The binder covers a surface of its target, a TPM domain-containing protein from a Bacteroidales bacterium, where a β-strand lies between helices. Hydrophobic side chains sit on and beside that strand, with polar and charged groups nearby.

Target sequence: MKANRFFSEEQQQAIVTATMHAEHCTSGEIRVHIEPICQTDPMTRAVKVFDRLKMYDTAARNGVLIYLAFESKACAIIGDIAINEVTPANFWDEILSQMKSAFASGDFVGGIVNAIEAVGKALSEFFSYQEDDINELPDTISFGGEDNE

The starting design is a 64-residue minibinder: QNPGYRIRPQRIQRGDNIFLRRDIETDSGRKAFAIMIVDADDPYVDEIERLSLRAAERLARLLQ

Here is the predicted structure of the unmutated complex.
């Protein structure tokens, strides 16, 4: 099933709204990539998506990609180098665990939204929003499997 | 400060979950980190871990 049909328009808007809200509180950038099937190992695929989306193209190298392949039951987080410097040792473990738990209960939208909010809160503590921030990454969901559909 | 010393285990189990963490380099030469979660009872967890190391090994080969 295509990812953009798996999520209703209202669900997609909830994810976009959560992204915009989290990024209003931080200079960090958050993107969500959703696809049905991971054709390679999930880490390799998520890294390729990070590169294709140019997630590294931020002033502070503070982009975060949340990756989900919902039929393959895989999720991952790819963070730029500045993020690794400031997050606590188990920070990503808890976010991933909570997201996986929500997915297991069938609440994919809630799991993604809560992960976005957790990342945004953490980034706001280390990468405060500055009024001179410019040219951020898009807030739209990236869908894989059928490019840009 | 040297945040690079914050070496986190590349594989750790916490309850029913296994976390795999890798320092990686993208095809465009950008360094980043990746972390994923796998069910601890997934029969393919060792294969998944082995494949995730391929992403990290690209940097090692470039430094030789």
């Amino acid at each position: 099933m295509k990812a953009n049909r798996f999520f209703s328009e209202e669900q997609q808007q909830a994810i976009v709204t959560a992204t915009m809200h989290a990024e209003h509180c931080t200079s960090g950038e958050i993107r969500v990539h959703i696809e049905p099937i991971c054709q390679t190992d999930p880490m390799t695929r998520a890294v390729k998506v990070f590169d294709r989306l140019k997630m590294y193209d931020t002033a502070a190298r503070n982009g975060v990609l949340i990756y989900l392949a919902f039929e393959s039951k895989a999720c991952a987080i790819i963070g730029d180098i500045a993020i690794n410097e400031v997050t606590p040792a188990n920070f990503w473990d808890e976010i991933l665990s909570q997201m996986k738990s929500a997915f297991a209960s069938g609440d994919f939208v809630g799991g993604i939204v809560n992960a976005i909010e957790a990342v945004g809160k953490a980034l706001s503590e280390f990468f405060s929003y500055q009024e001179d921030d410019i040219n951020e990454l898009p807030d739209t969901i990236s869908f894989g499997g059928e490019d840009n559909e | 400060q040297n945040p690079g010393y914050r070496i986190r285990p590349q594989r750790i189990q916490r309850g029913d979950n296994i976390f795999l963490r890798r320092d990686i380099e993208t095809d465009s030469g950008r360094k980043a980190f990746a972390i994923m979660i796998v069910d601890a009872d997934d029969p393919y967890v060792d294969e998944i871990e082995r494949l995730s190391l391929r992403a990290a090994e690209r940097l090692a080969r470039l430094l030789q």

Its third strand pairs with the target's strand, through backbone hydrogen bonds from binder Phe33 and Ile35 to target Gly79 and Ile77. Its other two strands and its helix add side-chain contacts. Every structure and outcome here reflects how a prediction model sees the interface, and none was measured in a laboratory.

Trial 1 is D23Q, in the binder's second strand, where the aspartate only grazes target Asn84. The variant is expected to be a weaker binder than the start. The glutamine finds no lasting partner, and binder Phe33 gains target Ile81 but loses its packing against Gly79, Ile83 and Trp92, which may explain the cost.

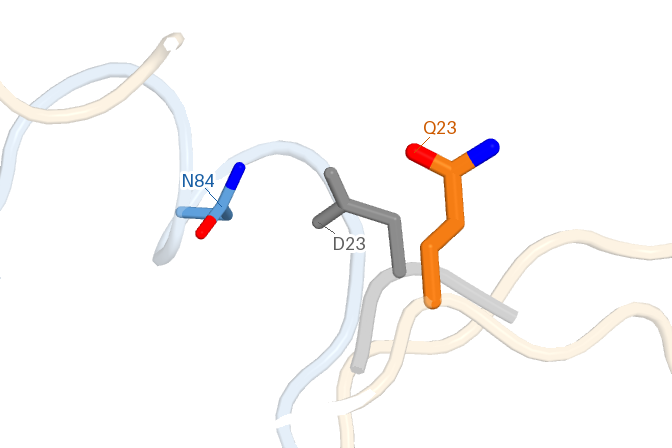
D23Q beside target Asn84, with the old side chain gray, the new one orange and the target blue. Throughout, dashed lines are the polar contacts of just the one model drawn; some don't hold up in repeat predictions, and the text doesn't count them.

Trial 2, R8Y, replaces a first-strand arginine that hydrogen-bonds to target Asn84. The change is predicted to be neutral and is not kept. The tyrosine rests against target Ala89, perhaps making up for the lost bond.

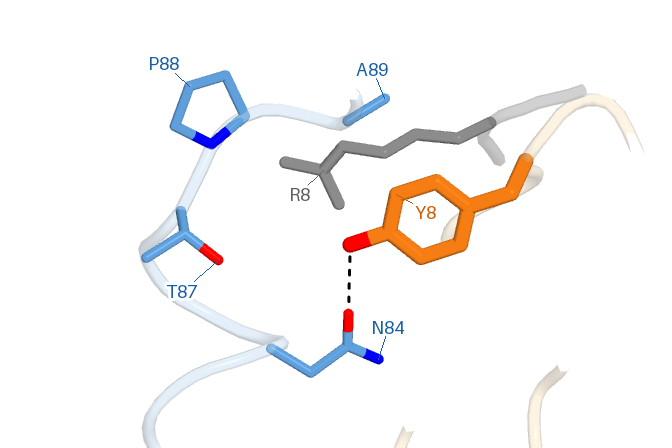
R8Y with target Asn84, Thr87, Pro88 and Ala89.

In trial 3, R6Y alters another first-strand arginine, one that brushes target Glu85. Predicted binding is about the same, so the start remains the running best. The tyrosine makes no consistent contact, suggesting a peripheral position.

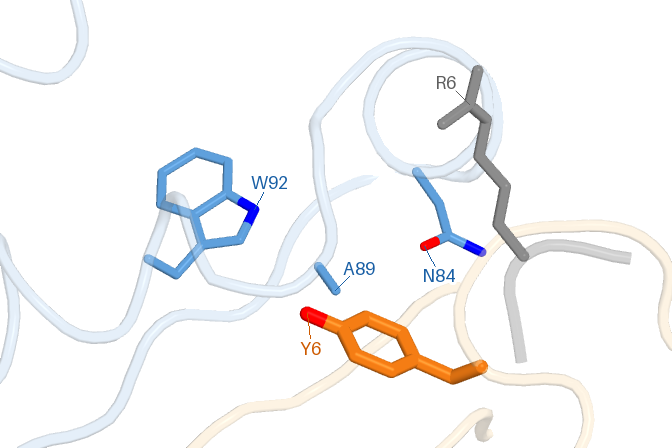
R6Y near target Asn84, Ala89 and Trp92, with the old binder overlaid on the new pose.

Trial 4 makes R30Y+A32V+D39W along the third strand. Binder Arg30 touches target Tyr56, binder Ala32 meets target Phe50, and binder Asp39 forms a salt bridge with target Lys100. Together they bring a predicted loss. Each new side chain keeps its old neighbor, and they add target Arg61, Ile78 and Lys73, respectively. Losing the salt bridge may outweigh this extra packing, but no single change can be blamed.

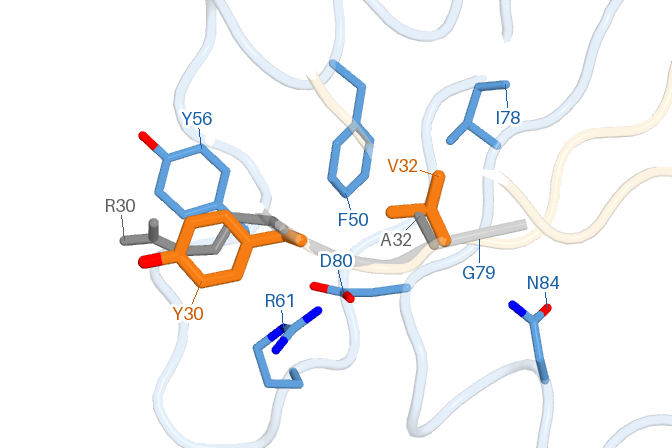
A32V and R30Y among target Phe50, Tyr56, Arg61 and Ile78.

Trial 5, D27P, replaces an aspartate at the end of the second strand that pairs with target Lys48. It is predicted to be harmless, though it is not carried forward. Proline lies against target Asp51 instead, so this salt bridge appears dispensable.

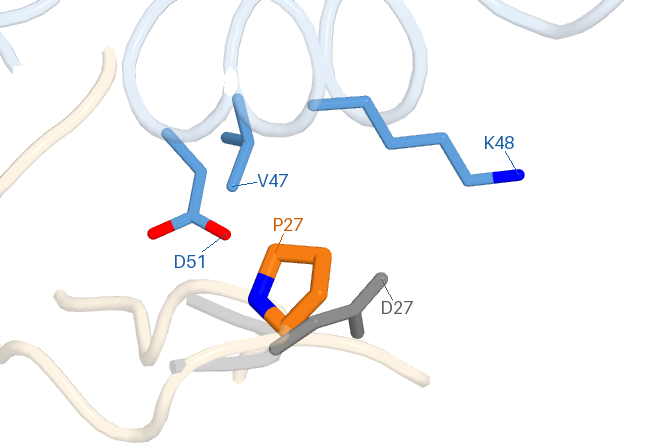
D27P with target Val47, Lys48 and Asp51.

Trial 6 is R22E, at a second-strand arginine that leans on Met43 in a target helix. This charge reversal is predicted to be deleterious. Glutamate still reaches the methionine, but binder Ser52 no longer does, and binder Asn17 loses its hydrogen bond to target Ser97. A shorter, acidic side chain may suit this hydrophobic neighbor less well.

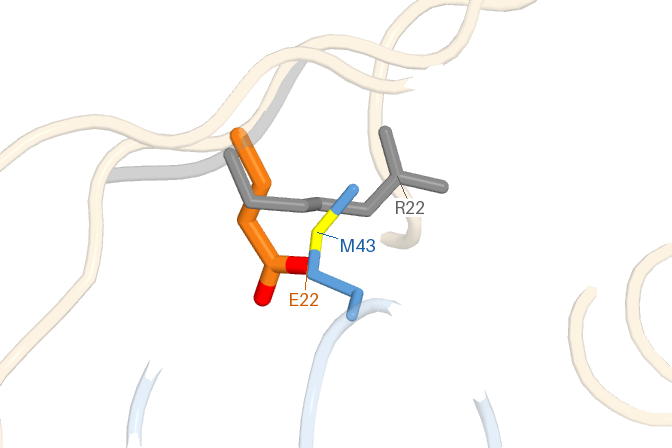
R22E next to target Met43.

Trial 7, L20F, enlarges a second-strand leucine in marginal contact with target Met43. A weaker binder is expected. The ring also only skims the methionine, while binder Ser52 loses touch with it, possibly because the added bulk displaces the binder's helix.

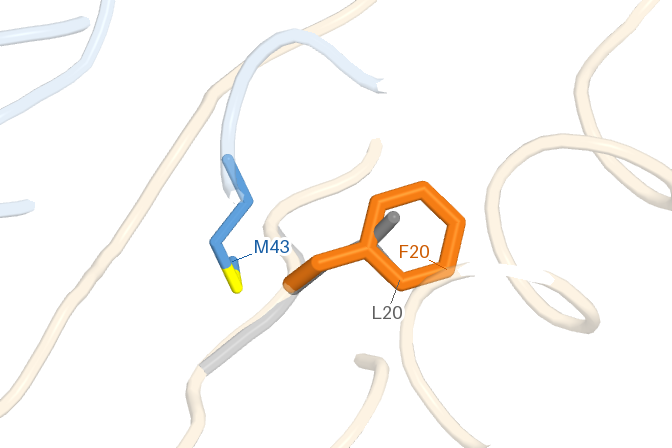
L20F and target Met43.

In trial 8, M36G removes a third-strand side chain nestled against target Pro42, Met43 and Ala76. The predicted loss is large. The binder can no longer be placed reliably on the target. Glycine probably both leaves a hydrophobic gap and loosens the strand that pairs with the target.

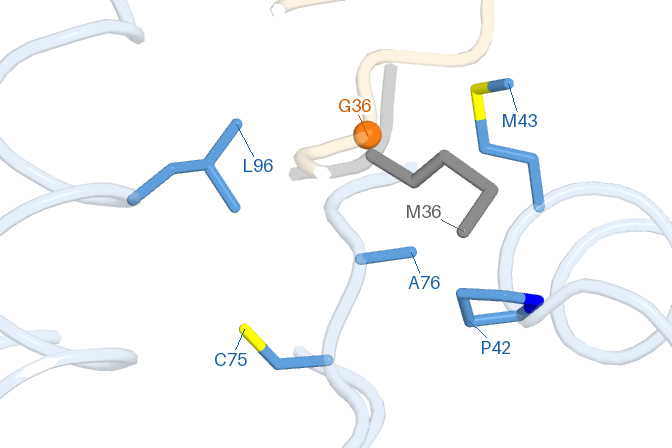
M36G with target Pro42, Met43, Cys75 and Ala76.

Trial 9, F19R, replaces a second-strand ring lying against Asp93 and Leu96 on a target helix. The variant is expected to be a much stronger binder and becomes the running best. Arginine gives up the leucine but forms a salt bridge with the aspartate, a plausible source of gain. Contacts also shift elsewhere: binder Lys31, Phe33 and Ala55 pick up target Ile81, Ile77 and Thr44, respectively, while binder Thr26 loses its hydrogen bond to target Asp51. The benefit may therefore depend on the wider fit.

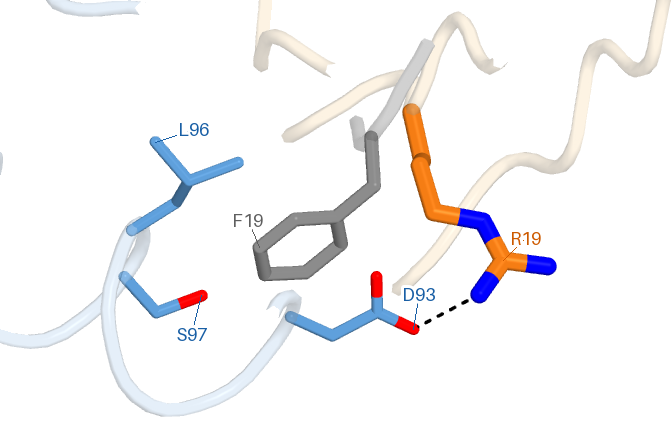
F19R facing target Asp93, Leu96 and Ser97.

Trial 10 makes L62F in the binder's helix, where the leucine touches target Asp51 and Tyr56. Against the new running best, it is predicted to be very harmful. Phenylalanine keeps only the aspartate, and binder Ala55 and Arg58 lose target Met43 and Val47, respectively. The rigid ring may push the helix out of position.

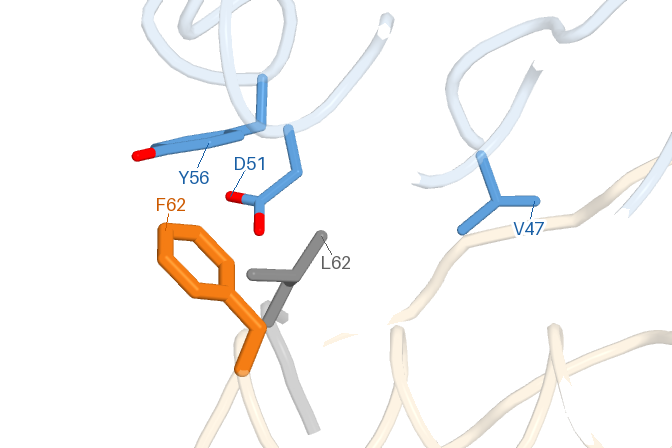
L62F with target Val47, Asp51 and Tyr56.

Trial 11 is R21L, at a second-strand arginine hydrogen-bonded to target Asn84. The result is a large predicted loss. No dependable binding arrangement emerges. Leucine's side chain cannot form that bond, which suggests that the arginine helps locate the binder.

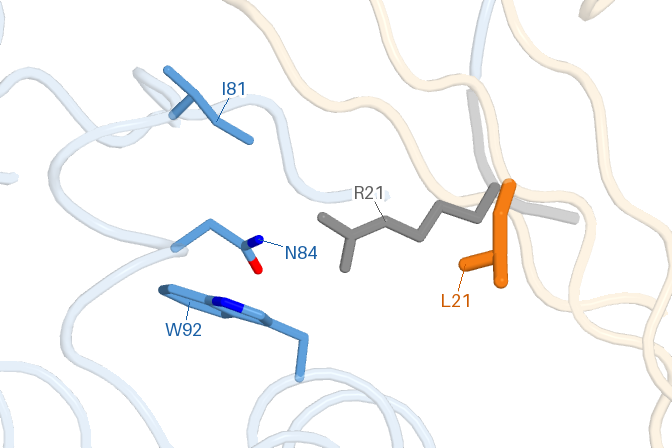
R21L near target Ile81, Asn84 and Trp92, with the variant overlaid on the earlier design's pose.

Trial 12 combines R22Y+M36L+L51R. Binder Arg22 contacts target Met43, binder Met36 contacts target Pro42, Met43 and Ala76, and Leu51 in the binder's helix contacts target Asp41. The set is predicted to be neutral and is left behind. The new residues keep these partners except target Ala76. Leucine seems to preserve hydrophobic packing that glycine could not, although the three changes might offset one another.

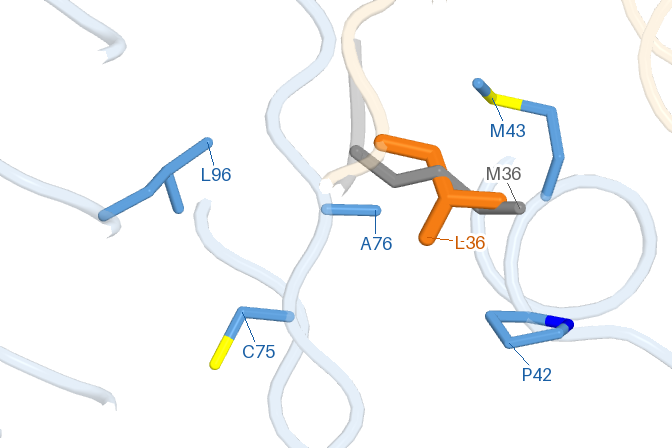
M36L with target Pro42, Met43, Cys75 and Ala76.

Trial 13, T26V, swaps a hydroxyl for a methyl on a second-strand threonine that has no persistent target contact in the running best. It is predicted to be beneficial and is kept alongside F19R. Valine touches target Ile81 only lightly, but binder Arg30 now lies against that isoleucine, leaves the like-charged target Arg61 and forms a salt bridge with target Glu85. The gain may thus be indirect, arising from better charge pairing.

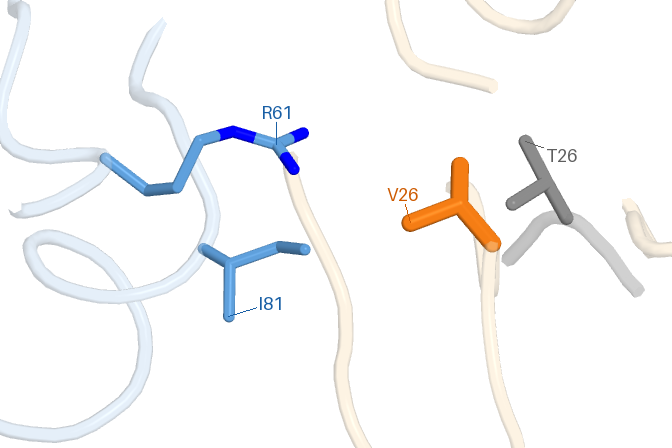
T26V near target Arg61 and Ile81.

In trial 14, A32W replaces a third-strand alanine that now sits against target Asp80. No real difference in binding is predicted, and the alanine stays. Tryptophan spreads across target Phe50, Gly63, Ile78, Gly79 and Asp80, but binder Arg30 loses target Ile81 and Glu85. The new packing may merely pay for what it displaces.

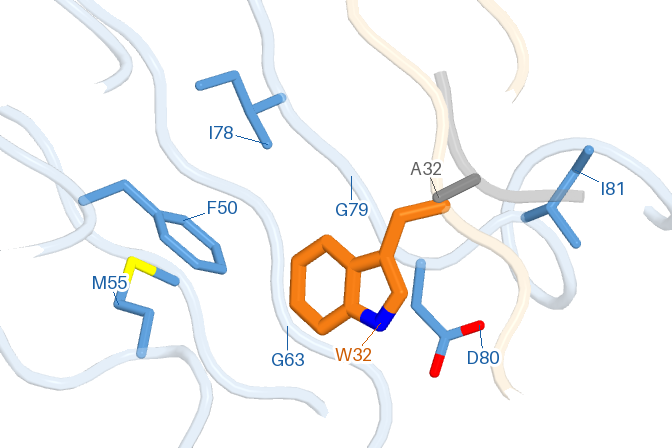
A32W among target Phe50, Gly63, Ile78, Gly79 and Asp80.

Trial 15 makes R19F+R22L+K31Y. Binder Arg19 has its salt bridge to target Asp93, binder Arg22 rests on target Met43, and Lys31 in the binder's third strand makes a backbone hydrogen bond to target Asn84. The combination brings a predicted gain and becomes the running best. The restored phenylalanine touches target Asp93 and Leu96, leucine keeps the methionine contact, and tyrosine keeps the backbone bond. Binder Asn17 and Arg58 add hydrogen bonds to target Lys100 and Thr44, respectively. Leucine is a reasonable match for methionine, but the credit cannot be divided. In this setting, the salt bridge from trial 9 appears unnecessary.

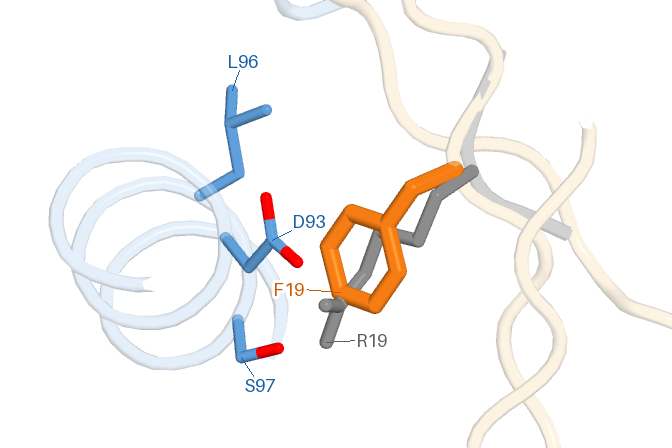
R19F facing target Asp93, Leu96 and Ser97.

Trial 16, R21Q, again replaces the binder arginine that hydrogen-bonds to target Asn84. This variant is expected to be a far weaker binder. It docks differently, with glutamine against target Leu96 and hydrogen-bonded to target Lys100. Since leucine also fares badly, the position probably needs arginine's reach or charged tip, and polarity alone seems insufficient.

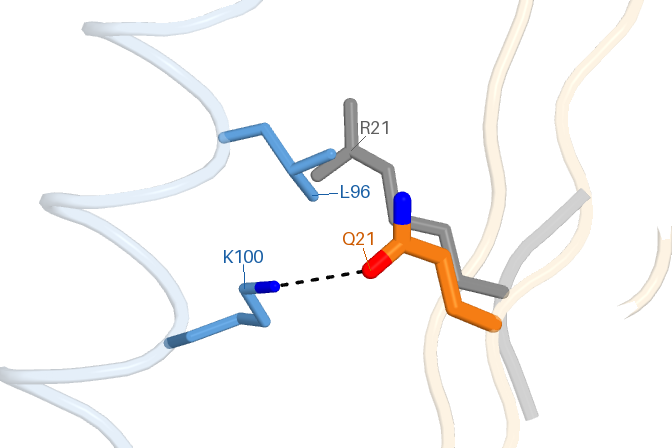
R21Q near target Leu96 and Lys100, with the old binder overlaid on the new pose.

The best design overall comes from trial 15. It differs from the start by R22L+T26V+K31Y and is expected to be a much stronger binder.

Final sequence: QNPGYRIRPQRIQRGDNIFLRLDIEVDSGRYAFAIMIVDADDPYVDEIERLSLRAAERLARLLQ

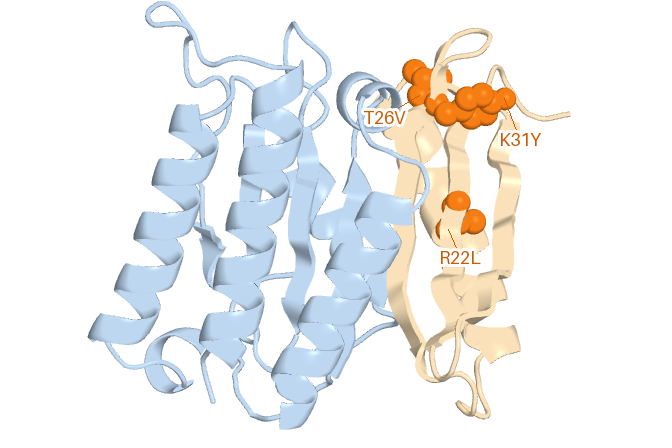
The final complex, with the target pale blue, the binder pale orange and the side chains changed by R22L+T26V+K31Y as orange spheres.

The predictions favor a binder that pairs a strand with target Ile77 and Gly79 and covers both flanks with hydrophobic side chains. On one flank, binder Phe33 and Ile35 meet target Trp92, while binder Ile35 and Ile37 meet target Leu96, although none of these is varied. On the other, binder Met36 and Leu22 cover target Met43. Binder position 36 appears to need a substantial nonpolar side chain, and leucine is preferred to phenylalanine at binder position 62.

Among polar contacts, the bond from binder Arg21 to target Asn84 has the clearest support. The best design also pairs binder Arg14, Arg30 and Asp39 with target Asp93, Glu85 and Lys100, respectively. Valine is favored over threonine at binder position 26, while position 19 can take arginine or phenylalanine depending on the rest of the sequence.

On the binder, the predictions argue against glycine at 36, leucine or glutamine at 21, glutamate at 22, glutamine at 23 and phenylalanine at 20 or 62. They also give no reason to add bulk at 32 simply to touch more of the target.